The target is eukaryotic translation initiation factor 5A.

Target sequence: MAETSASHDHGDDDDFQTGDAGASSTYPQQCSALRKNGYVMLKSRPCKIMEMSTSKTGKHGHAKVHMVGIDIFTGKKYEDICPSTHNMSVPNVKRVEYSLMDIDNEGYVSLLDDSSECRNDIKLPEGELGTEIRSKFENGEALKITVLQALGEEAIVTCKAEQESRK

Starting binder sequence: SNMTEEEKLEKAIEIIREVLTFLPMIIPRIIREFIEELEKSGGEGAEEKLEKALKRIEGLVERAARFLIEQLREV

Backbone model:
Amino acid sequence: MAETSASHDHGDDDDFQTGDAGASSTYPQQCSALRKNGYVMLKSRPCKIMEMSTSKTGKHGHAKVHMVGIDIFTGKKYEDICPSTHNMSVPNVKRVEYSLMDIDNEGYVSLLDDSSECRNDIKLPEGELGTEIRSKFENGEALKITVLQALGEEAIVTCKAEQESRK
Amino acid sequence: SNMTEEEKLEKAIEIIREVLTFLPMIIPRIIREFIEELEKSGGEGAEEKLEKALKRIEGLVERAARFLIEQLREV
Repeated sequence: MAETSASHDHGDDDDFQTGDAGASSTYPQQCSALRKNGYVMLKSRPCKIMEMSTSKTGKHGHAKVHMVGIDIFTGKKYEDICPSTHNMSVPNVKRVEYSLMDIDNEGYVSLLDDSSECRNDIKLPEGELGTEIRSKFENGEALKITVLQALGEEAIVTCKAEQESRK
Repeated sequence: SNMTEEEKLEKAIEIIREVLTFLPMIIPRIIREFIEELEKSGGEGAEEKLEKALKRIEGLVERAARFLIEQLREV
């Protein structure tokens, strides 16, 4: 009996289960259904579509879509060309706005969303955005903070002044 | 959806209860940071440090109150 014994059962169980399927981080979408300001995976990165153009090649009407996207976390530019009927992967992007309640000495923020859920486990981003948030907050401005989540990553991506709500 | 006055009151009480849960998550951290600053300085500037911590708590309470008012307008 080889040491590839049955006590190491992963192989058999793995054959019948695609364990990650139900709550996948992406879903398929036909390329022709994608729109500017939507999301798409480019080079394995979650991107916001900034530009799209369609061209027809050949007399049979096979359309191709050229896309330019910006990585929603890093800001790096990516491009791809896809037949219009081909499926692309689209990331599930969760976008949550919070009211900024506090910033601690280490740069952690206390955030409260519209469902009264609180988090205090996120740091201000490095660079200009983080400096802007702290400066505005310390000047007494009421701020909304946007957090994006995709593919197991999350980050504060914008802030804006809270606007008077009419409902 | 139109709610009865009793349902509106119950929703409002729940919103208030949630905000009251939120504040205990933050205020102890503010107080701890004040104490740590005081210990590092050997007590120097205690009045200024206390005033800073109290203003931070005041700001937090004010922001929580505005949040509560906004949530209650949606009831």

Every structure and every effect on binding described here is a computer prediction, not a measurement.

The first design swaps Arg29 to Leu in the binder's first helix and Arg63 to Ile in its second, and predicted binding is greatly reduced. In the starting binder, Arg29 forms salt bridges with target Asp102 and Asp104, while Arg63 hydrogen-bonds to the backbone of target Met101 and lies against that residue and Phe137. Hydrocarbon side chains cannot supply those polar bonds, a plausible cause, but the model finds no reliable placement for the altered binder.

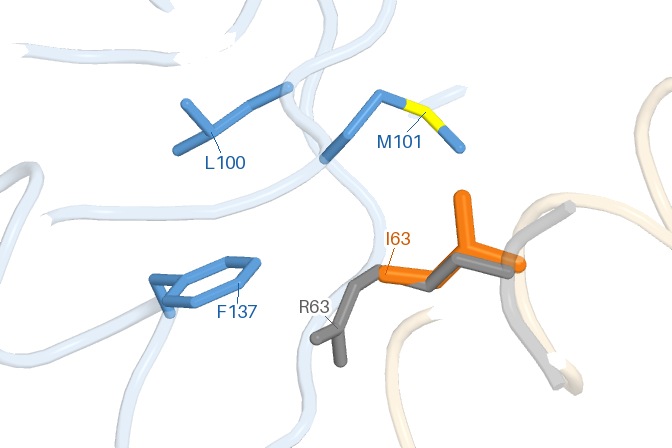
Binder Arg63 to Ile, with the old side chain in gray, the new one in orange, and target Leu100, Met101 and Phe137 in blue. Only one of the repeated predictions is pictured each time, with dashes for its possible hydrogen bonds; the text counts only contacts that most of the models share.

Swapping Leu60 to Pro and Gln71 to Met, both in the second helix, is predicted to weaken binding severely relative to the start. Leu60 originally rests on target Met101, and Gln71 hydrogen-bonds to the backbone of target Asp114. The new complex is too uncertain to interpret. Proline tends to break helices, which makes it the likelier culprit, though neither swap is tested alone.

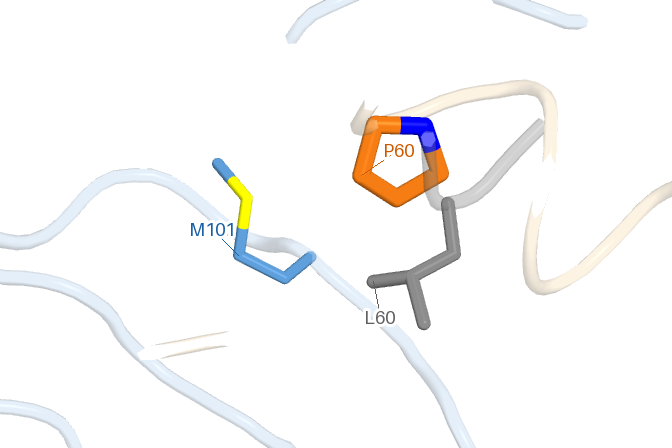
Binder Leu60 to Pro, beside target Met101.

A design with Glu33 to Gln in the first helix and Arg63 to Ser underperforms the start in silico by a wide margin. Glu33 hydrogen-bonds to target Asn105 but sits near the like-charged Asp104. Glutamine could ease that repulsion, whereas serine is probably too short to replace Arg63 against target Met101 and Phe137. No dependable bound structure emerges to check either idea.

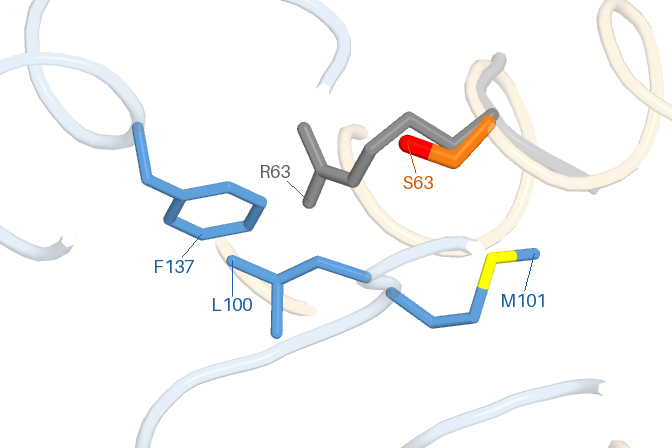
Binder Arg63 to Ser, with target Leu100, Met101 and Phe137.

Pairing Glu33 to Arg with Glu74 to Ala is predicted to impair binding, so the start remains the running best. Arg33 gains a salt bridge with target Glu106 and still touches Asn105, but gives up the hydrogen bond to it. Binder position 74, at the end of the second helix, has no lasting target contact with either side chain, so suspicion falls on position 33.

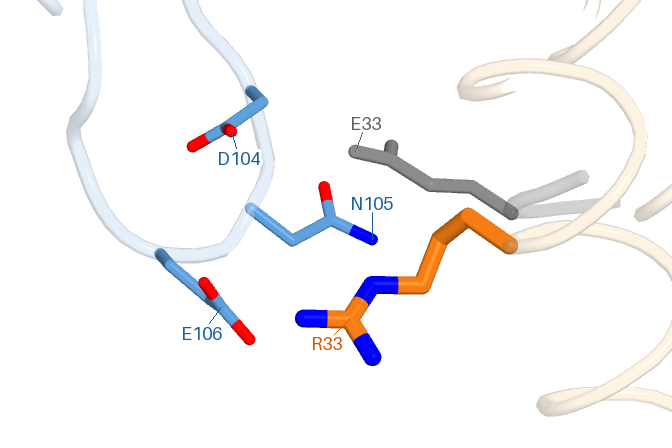
Binder Glu33 to Arg, near target Asp104, Asn105 and Glu106.

With Ala53 to Tyr in the second helix, predicted binding is improved, and this design becomes the running best. Alanine makes no consistent contact with the target, while the longer, polar tyrosine reaches a target loop and hydrogen-bonds to Asn105. Binder Glu37 loses its own bond to that residue, suggesting that tyrosine is the more useful partner.

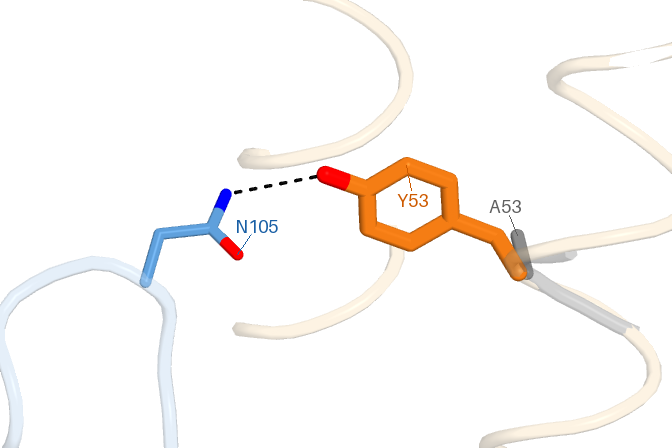
Binder Ala53 to Tyr, beside target Asn105.

Adding Glu18 to Lys in the first helix and Ala64 to Val in the second is predicted to strengthen binding, and both swaps join Tyr53 in the running best. Lys18 keeps the contact with target Ser116 and adds a salt bridge to Glu117. Val64 settles against target Met101, which alanine only grazes. Better charge matching and fuller hydrophobic packing may both contribute, but their shares cannot be separated.

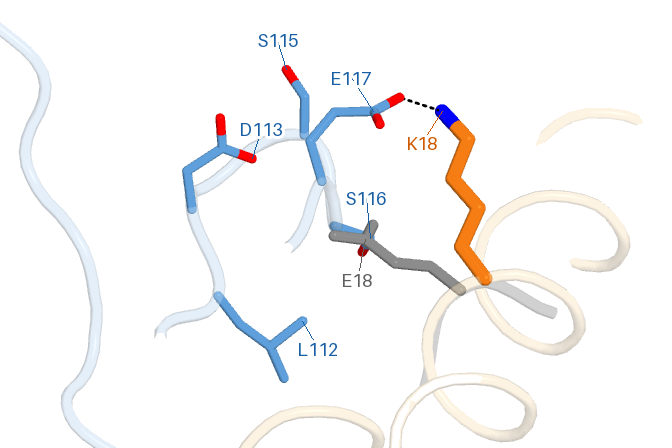
Binder Glu18 to Lys, with target Ser115, Ser116, Glu117 and their neighbors.

The next design swaps Arg29 to Lys and Ile30 to Tyr in the first helix, and it underperforms the running best in silico. In the running best, Arg29 now lies against target Asn120 and hydrogen-bonds to its backbone. Lys29 instead forms a salt bridge with target Asp104, and Tyr30 hydrogen-bonds to target Asp102, which Ile30 scarcely reaches. Binder Ile26 meanwhile loses contact with target Ser110 and Asn120, so the new polar bonds may come at the expense of nearby packing.

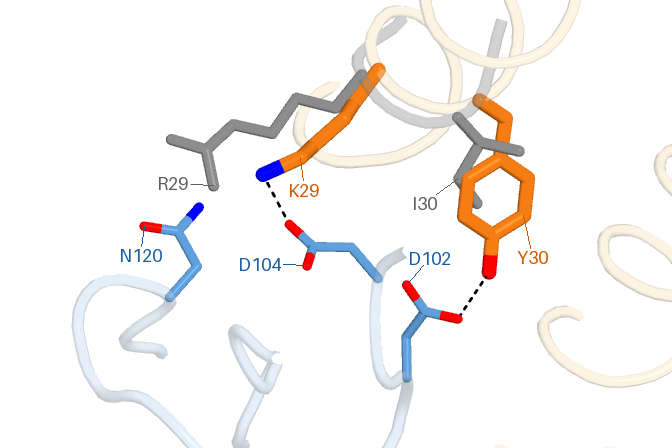
Binder Arg29 to Lys and Ile30 to Tyr, with target Asp102, Asp104 and Asn120.

Made alone on the running best, Glu33 to Arg is predicted to weaken binding. Arginine again pairs with target Glu106, abandoning glutamate's hydrogen bonds to the side chain and backbone of target Asn105. Binder Glu37 regains its bond to Asn105, evidently without making up the difference. Glutamate's hold on this loop seems worth more than the salt bridge, even with target Asp104 close by.

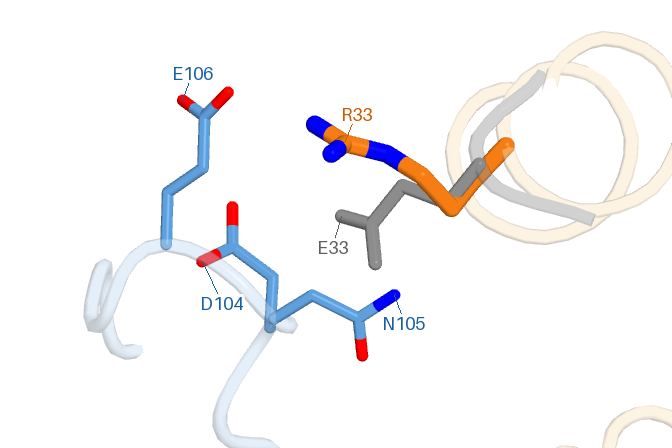
Binder Glu33 to Arg, alongside target Asp104, Asn105 and Glu106.

Swapping Met25 to Gln in the first helix and Arg56 to Thr in the second leaves predicted binding sharply reduced. Met25 rests on target Cys118, which the more polar glutamine only brushes. Arg56 forms a salt bridge with target Asp102 and a hydrogen bond to the backbone of Ile103, and the short, neutral threonine keeps neither. Either swap could account for much of the drop.

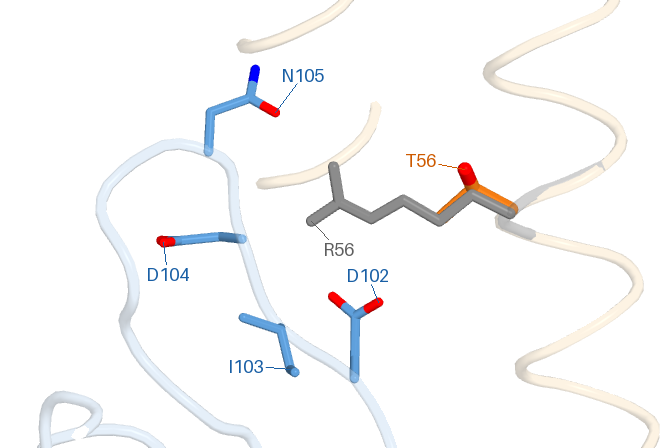
Binder Arg56 to Thr, with target Asp102, Ile103, Asp104 and Asn105.

On its own, Arg63 to Ile is predicted to impair binding severely. Isoleucine still lies against target Met101 and Phe137, but its side chain cannot hydrogen-bond to the Met101 backbone, and contacts along the binder's first helix rearrange too. Hydrophobic contact alone appears insufficient here. Arginine offers both a long stem for packing and a tip that donates hydrogen bonds.

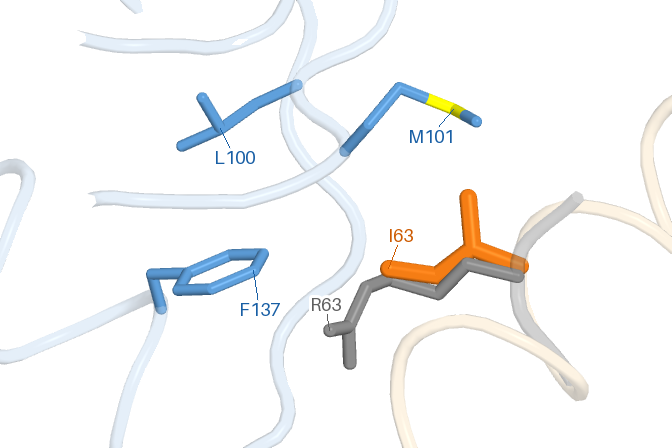
Binder Arg63 to Ile, beside target Leu100, Met101 and Phe137.

After Lys18 to Arg, predicted binding is essentially unchanged, and the running best keeps lysine. Arginine stays against target Ser116 and exchanges the salt bridge with Glu117 for a hydrogen bond to the backbone of Ser115. The two long, positive side chains seem to find comparable partners along this stretch of the target.

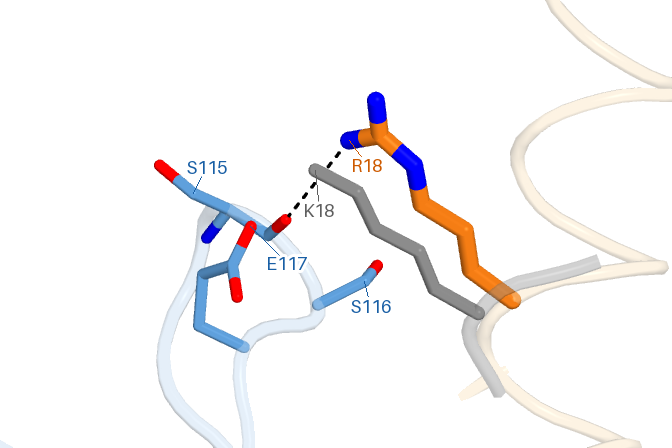
Binder Lys18 to Arg, with target Ser115, Ser116 and Glu117.

A design carrying Leu60 to Trp underperforms the running best heavily in silico. Tryptophan keeps leucine's contact with target Met101 and extends to Asp102. On the binder's other helix, however, Phe22, Met25 and Ile26 lose contact with target Met101, Cys118 and Ser110, respectively. The bulky ring may wedge that helix away from the target's strands.

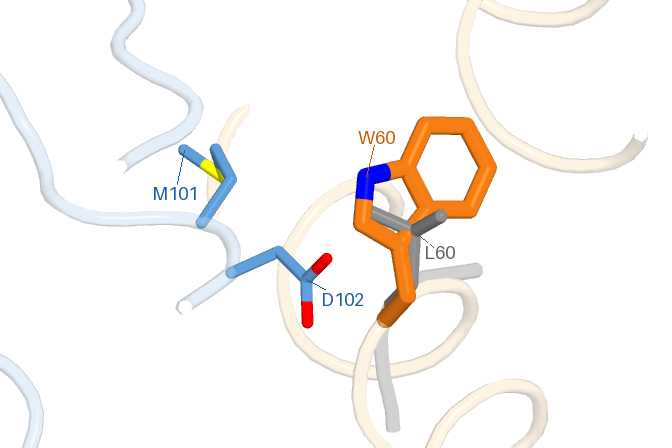
Binder Leu60 to Trp, beside target Met101 and Asp102.

Together, Phe22 to Asn in the first helix and Tyr53 to Gln are predicted to weaken binding greatly. Phe22 spreads across target Met101, Ser110, Leu111, Leu112 and Cys118. Of these, asparagine retains only Cys118, while adding a hydrogen bond to the backbone of target Ser116. Gln53 loses tyrosine's bond to target Asn105. A polar group on a largely hydrophobic patch and a missing link to the loop could both be costly.

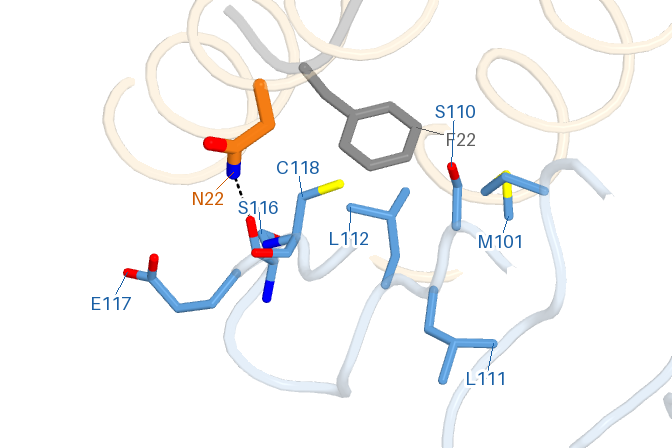
Binder Phe22 to Asn, with target residues including Met101, Leu112, Ser116 and Cys118.

With Leu60 to Ala, predicted binding is reduced. Alanine hardly reaches target Met101, and binder Ile26 and Arg29 come away from target Asn120. The penalty is milder than for tryptophan, and the two results suggest that this position suits a medium-sized hydrophobic side chain, able to cover Met101 without crowding the interface.

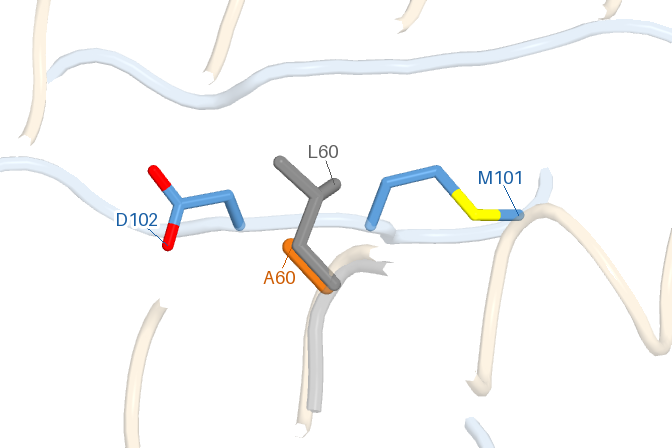
Binder Leu60 to Ala, near target Met101 and Asp102.

Swapping Ile26 to Leu in the first helix leaves predicted binding about the same, so isoleucine stays. Leucine, similar in size and character, preserves the contact with target Ser110. Binder positions 26 and 29 both lose touch with target Asn120, while binder Phe67 gains a contact with target Ser116. The Asn120 contacts therefore look replaceable.

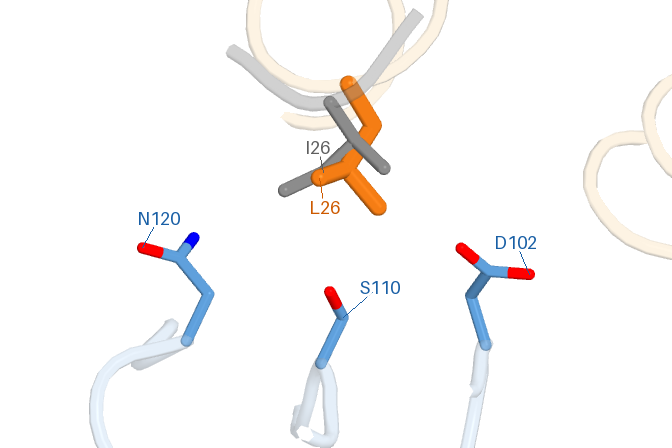
Binder Ile26 to Leu, with target Asp102, Ser110 and Asn120.

A design combining Phe22 to Ala with Gln71 to Lys outperforms the running best in silico, and both swaps are kept. Where Gln71 simply touches target Asp114, Lys71 forms a salt bridge with it and hydrogen-bonds to its backbone. Ala22 covers less than phenylalanine but still meets target Leu112 and Cys118. Nearby, binder Met25 gains a backbone hydrogen bond with target Asn120, and binder Ile26 shifts from that residue onto target Asp102 and Cys118. The smaller side chain may let the first helix sit closer, or the new charge pair may supply the whole gain.

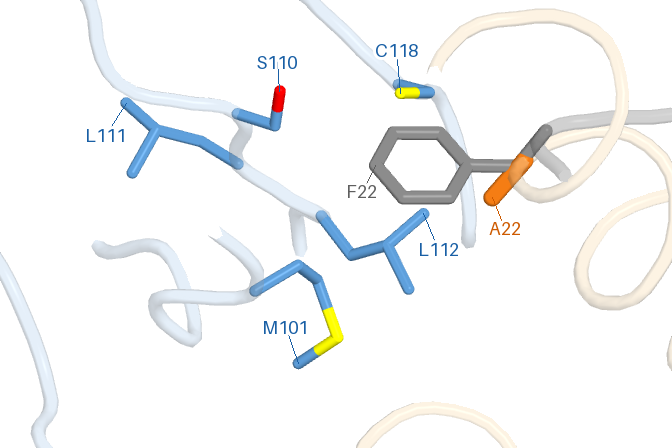
Binder Phe22 to Ala, with target Met101, Ser110, Leu111, Leu112 and Cys118.

That design is the best overall, carrying Glu18 to Lys, Phe22 to Ala, Ala53 to Tyr, Ala64 to Val and Gln71 to Lys. It far outperforms the start in silico, and its interface is modelled with confidence.

Final binder sequence: SNMTEEEKLEKAIEIIRKVLTALPMIIPRIIREFIEELEKSGGEGAEEKLEKYLKRIEGLVERVARFLIEKLREV

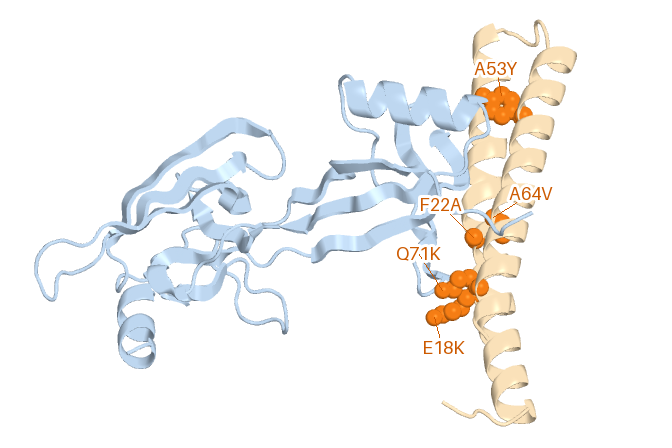
The whole final complex, with the target in pale blue, the binder in pale orange and the side chains that differ from the start as orange spheres.

The predictions favor a binder that covers target Met101, Leu112 and Cys118 with well-fitted hydrophobic side chains. Leucine is the best residue tried at binder position 60, and Ala22, Met25, Ile26 and Phe67 fill out this surface, with leucine serving about equally at 26. Ala22 and Val64 are supported only as parts of paired swaps.

Around that center, the predictions favor long polar side chains that reach the target's backbone and acidic groups. The clearest cases are binder Arg63 at the backbone of target Met101, and binder Glu33 and Tyr53 at target Asn105. Paired swaps give less direct support for keeping binder Arg29, for binder Arg56 facing target Asp102, and for binder Lys71 facing target Asp114. The same holds for a positive residue at binder position 18, near target Glu117, where lysine and arginine do similarly well.

The predictions argue against isoleucine at binder position 63, arginine at 33, and much larger or smaller side chains at 60. Proline at 60, short side chains at 56 or 63, and polar residues at 22 or 25 are also suspect, though each appears only alongside another swap. A new salt bridge or a bigger side chain is best judged by the hydrogen bonds and packing it displaces as well as by the contacts it adds.